# Nanobody substitutions at the interface with BetI

The target is the HTH-type transcriptional regulator BetI from Gammaproteobacteria.

Target sequence: MIIEGNFDASQVNGPAMKTWLAFWATSMHHPSLHRLQRINDHRLYSNLCCQFRRVLPLDQARSAARGLAALIDGLWLRGALSGDAFDTEQAHQIAYEYMDFQLAKQVS

Starting nanobody, numbered sequentially along the chain: EVQLVESGGGLVQAGGSLRLFCAASGFPSSESSTAWLRQAPGKRREWVALIYRSGRIVYADSVKDRFTISRDNAKNTVSLQMNSLKPEDTAIYFCARIDGLGFLLWGQGTQVTVSS

All structures and binding changes come from a structure prediction model's assessment of each interface, not from measurement.

## CDR2 and the CDR3 backbone

The first candidate combines R56S in CDR2 with G100Y in CDR3, and predicted affinity decreases sharply. In the starting design, the initial reference, binder Arg56 forms a salt bridge with target Glu97, and the backbone of binder Gly100 hydrogen-bonds to target Asp100. Serine lacks the charge and tyrosine may crowd the backbone, but the candidate cannot be placed reliably and the two effects are inseparable.

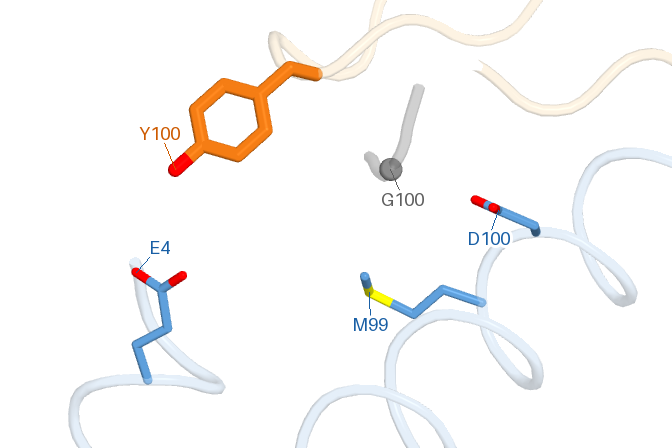
G100Y laid onto the reference pose near target Met99 and Asp100, with the old side chain gray, the new one orange and target residues blue. The close-ups each come from a single predicted structure, whose polar contacts are dashed; a bond that most other predictions lack is treated as absent in the text.

Y52R, in CDR2, is predicted to impair binding severely. Binder Tyr52 lies against target Glu97 and Asp100. Arginine might seem suited to these acids, yet no dependable pose emerges, suggesting that charge cannot replace the ring's packing.

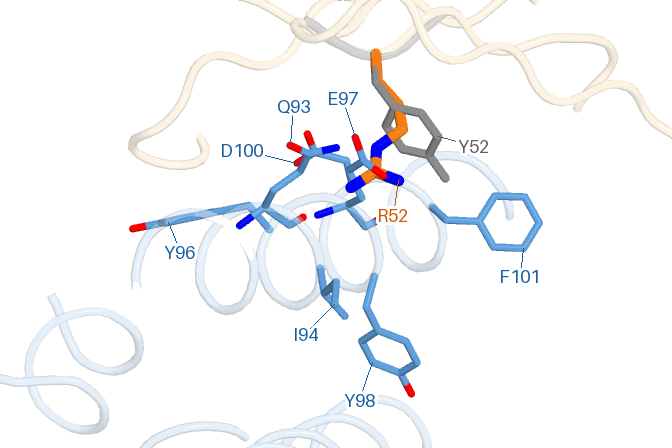
Y52R laid onto the reference pose near target Glu97, Asp100 and Phe101.

## CDR3 side chains

With F103P and L104I in CDR3, the modelled interface improves. Binder position 103 makes no stable target contact before or after, whereas Ile104, unlike the leucine, reaches target Val107. Binder Tyr52 also gains contact with target Phe101. Proline may stiffen the loop while isoleucine adds nonpolar contact, though neither is tested alone. This candidate becomes the reference.

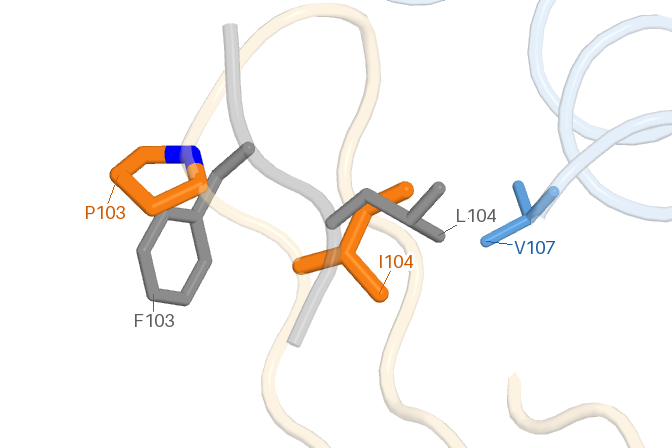
L104I and F103P, with target Val107.

Predicted affinity decreases with D99H in CDR3. Aspartate and histidine both only graze target Asp100, but binder framework residue Trp47 loses contact with target Ala104, so the effect may be indirect.

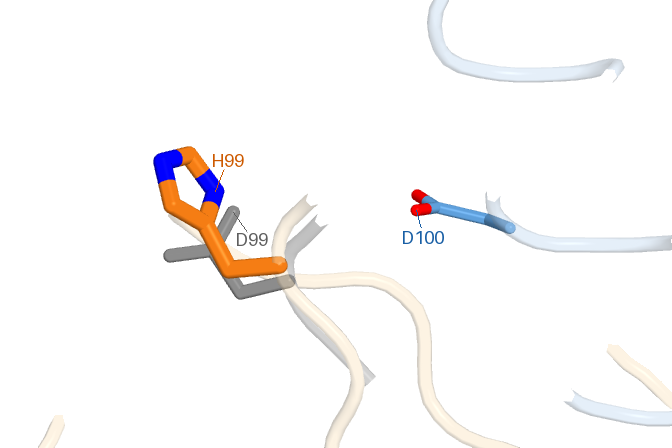
D99H beside target Asp100.

Pairing I98F with D99L in CDR3 is predicted to impair binding. Binder Phe98 keeps the isoleucine's contacts with target Leu103 and Ala104 but not Asp100, and Leu99 has no lasting contact. Although binder Tyr52 now touches target Asp100, the backbone hydrogen bond from binder Gly100 disappears. That loss may explain the result, but it cannot be assigned to either substitution.

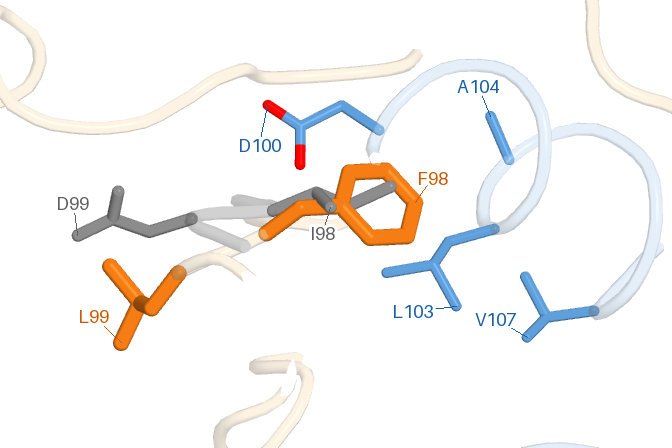
I98F and D99L near target Asp100, Leu103, Ala104 and Val107.

The modelled interface deteriorates with D99R. Despite its opposite charge, the binder's arginine merely brushes target Asp100, as the aspartate does. The contacts do not explain the decline.

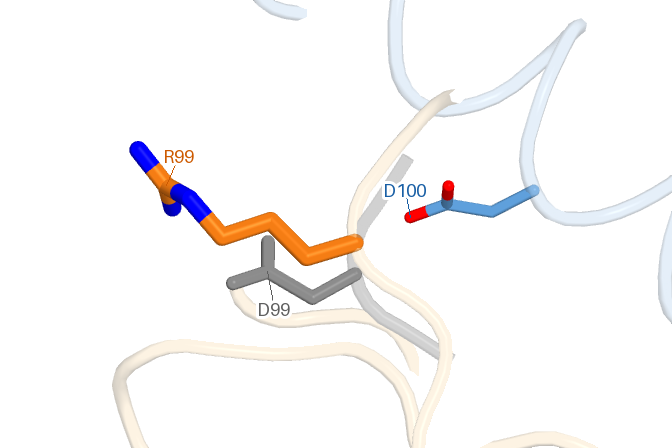
D99R beside target Asp100.

## CDR1, CDR2 and the tip of CDR3

The CDR2 substitutions L50F, Y52H and R56H together are predicted to impair binding greatly. In the reference, binder Leu50 contacts target Phe101 and Ala104, Tyr52 contacts target Glu97 and Phe101, and Arg56 supplies the salt bridge. Added bulk, a smaller ring and a largely lost charge could each contribute, and the pose is too uncertain to say more.

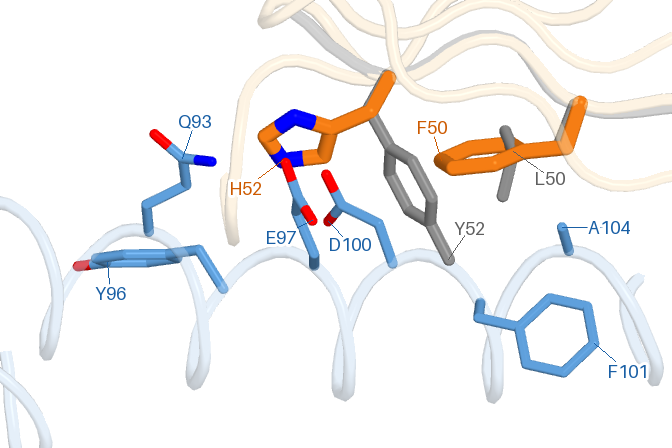
Y52H and L50F laid onto the reference pose near target Glu97, Phe101 and Ala104.

For S33H in CDR1 with L101R in CDR3, predicted affinity decreases steeply. Binder Ser33 hydrogen-bonds to target Asp100, while Leu101 sits against target Gln51, Phe52, Met99 and Leu103. No reliable pose results. Histidine may be too large for the serine's place, or arginine too polar for this mostly hydrophobic patch.

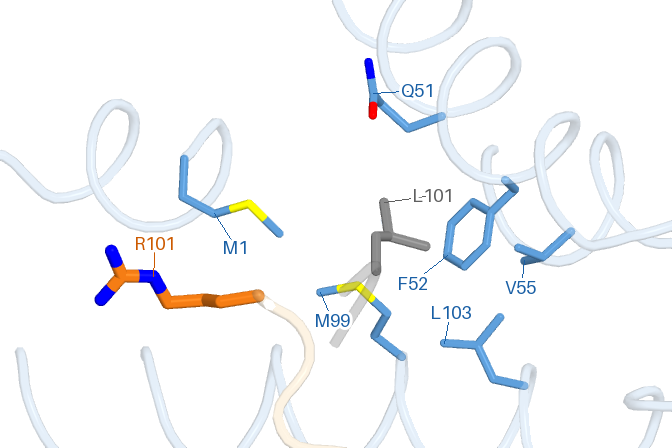
L101R laid onto the reference pose near target Gln51, Phe52, Met99 and Leu103.

Y52W, in CDR2, makes the modelled interface deteriorate markedly. Tryptophan is aromatic too, but yields no trustworthy pose; its larger ring may not fit where tyrosine meets target Glu97 and Phe101.

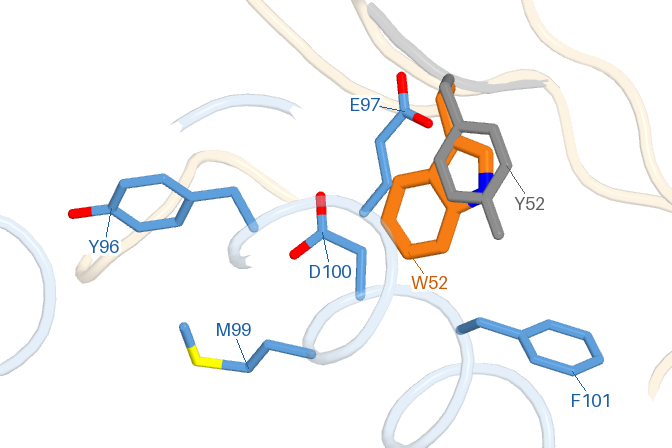
Y52W laid onto the reference pose near target Glu97, Asp100 and Phe101.

Y52H alone is also predicted to impair binding severely, with the pose unresolved. Since both a smaller and a larger ring fare poorly against target Glu97 and Phe101, the site appears to favor tyrosine's particular shape and perhaps its hydroxyl.

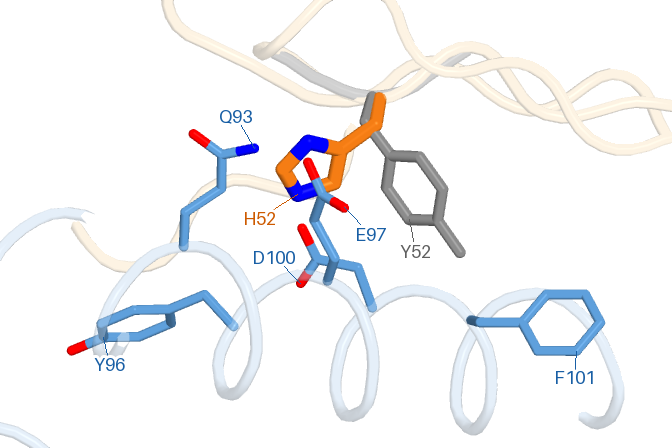
Y52H laid onto the reference pose near target Glu97, Asp100 and Phe101.

Combining Y52L in CDR2 with D99P in CDR3 brings a large decrease in predicted affinity. Leucine removes the ring that meets target Glu97 and Phe101, and proline could distort the backbone beside binder Gly100. The model settles on no pose, and either substitution could be responsible. The reference remains the starting design with F103P and L104I.

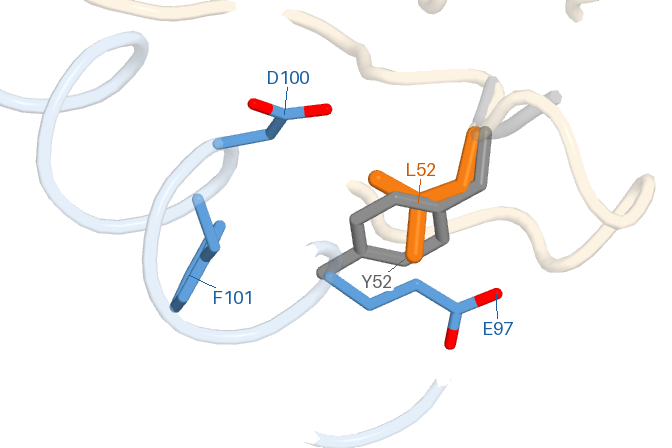
Y52L laid onto the reference pose near target Glu97, Asp100 and Phe101.

## Binder position 101

L101F, in CDR3, is predicted to improve binding. The phenylalanine retains contact with target Gln51, Phe52 and Met99 and reaches target Leu48 in place of Leu103, while binder Ile104 loses target Val107. A broad, rigid ring probably fills this patch better than leucine. This candidate is the new reference.

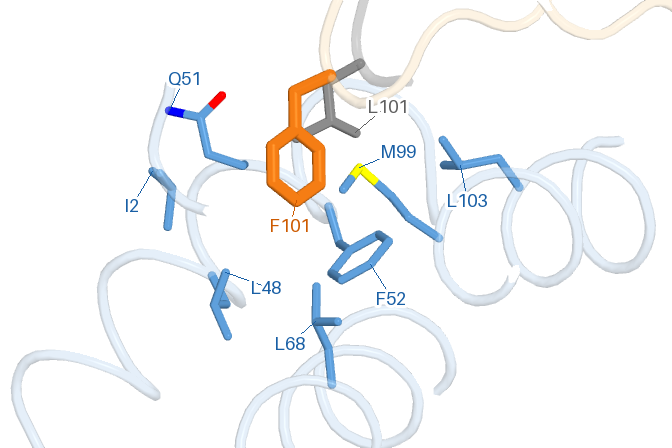
L101F among target Leu48, Gln51, Phe52 and Met99.

With Y52S in CDR2 and F101Y in CDR3, the modelled interface deteriorates drastically. Serine removes the ring against target Glu97 and Phe101, while tyrosine adds a hydroxyl near target Leu48 and Phe52. No credible pose remains. Given the sensitivity of binder position 52, this says little about tyrosine at 101.

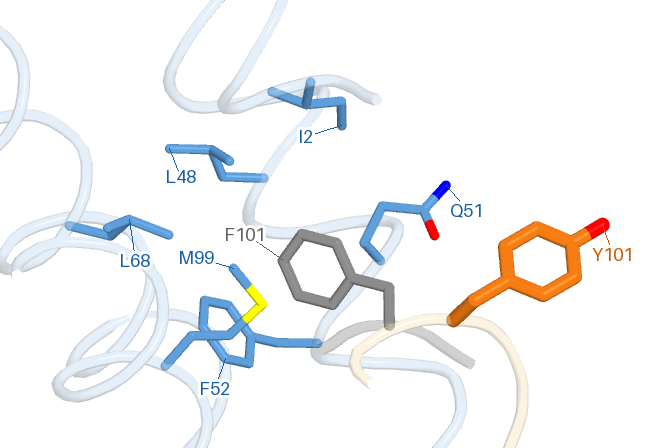
F101Y laid onto the reference pose near target Leu48, Gln51, Phe52 and Met99.

Predicted affinity decreases with F101M. The binder's methionine keeps target Gln51 and Met99 and picks up target Met1, but loses Leu48 and Phe52. Hydrophobicity alone seems insufficient, as a flexible chain covers the patch less well than the ring.

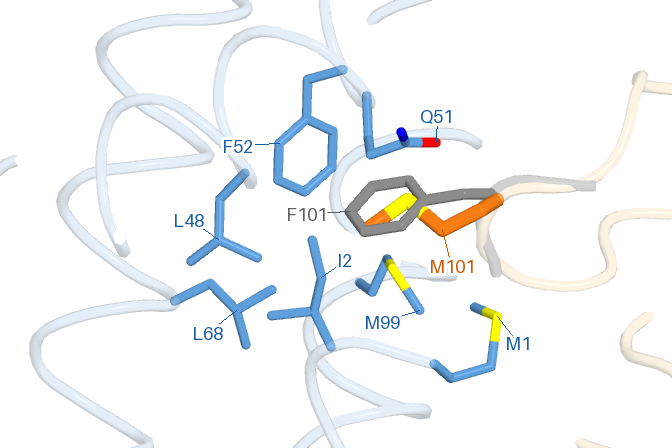
F101M among target Met1, Leu48, Gln51, Phe52 and Met99.

## Binder positions 34, 57, 98 and 99

When T34I in CDR1, I57T in CDR2 and I98F in CDR3 are combined, predicted affinity increases. Binder positions 34 and 57 have no persistent target contact before or after. Binder Phe98 keeps target Asp100, Leu103 and Ala104 and extends to Val107, and binder Phe101 gains target Leu68. Meanwhile, binder Leu50 loses target Ala104, and Tyr52 loses target Phe101.

Wider nonpolar packing is a plausible cause, but I98F is never isolated, and its earlier pairing with D99L is unfavorable. All three substitutions enter the reference.

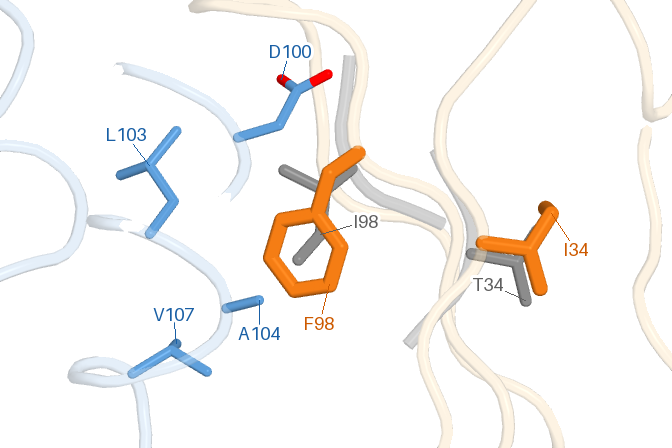
I98F and T34I, with target Asp100, Leu103, Ala104 and Val107.

D99H, applied to this reference, leaves predicted affinity essentially unchanged. The binder's aspartate lightly touches target Tyr96 and Asp100, whereas histidine rests against Tyr96. That contact may offset the cost seen earlier, suggesting that the effect depends on neighboring residues. Binder Asp99 stays.

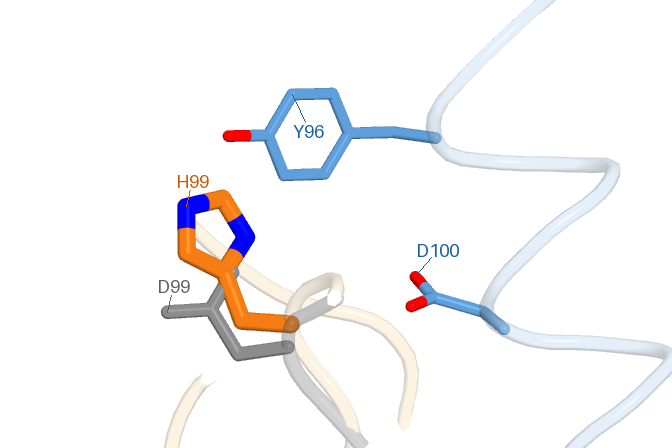
D99H beside target Tyr96 and Asp100.

## The interface as a whole

The best design carries T34I, I57T, I98F, L101F, F103P and L104I. Its predicted binding is much better than that of the starting design, although confidence in the modelled interface is only moderate.

Final sequence: EVQLVESGGGLVQAGGSLRLFCAASGFPSSESSIAWLRQAPGKRREWVALIYRSGRTVYADSVKDRFTISRDNAKNTVSLQMNSLKPEDTAIYFCARFDGFGPILWGQGTQVTVSS

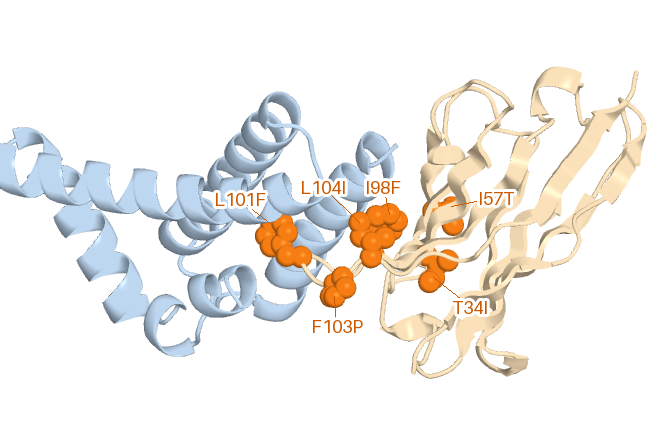
The final complex, with the target pale blue, the binder pale orange and side chains that differ from the start as orange spheres.

Against BetI's helical surface, the predictions favor polar partners for its acidic residues. Binder Ser33 and the Gly100 backbone hydrogen-bond to target Asp100, while binder Ser54 and Arg56 engage target Glu97 through a hydrogen bond and a salt bridge. None of these is varied alone. Binder Tyr52, also against Glu97, has the clearest support: every candidate replacing it is predicted to bind far worse.

Elsewhere, the predictions favor nonpolar packing. Phenylalanine is the best residue tried at binder position 101, against target Leu48, Gln51, Phe52, Leu68 and Met99. Binder Phe98 covers target Leu103, Ala104 and Val107, and binder Ile104, next to Pro103, meets target Val55. Binder Trp47, Leu50 and Val58 surround target Phe101, and framework Trp106 touches target Val107.

The predictions argue against replacing binder Tyr52, trading the ring at 101 for a flexible chain, or introducing arginine at 52 or 99 simply because target acids are nearby. No candidate that replaces binder Asp99 improves the modelled interface.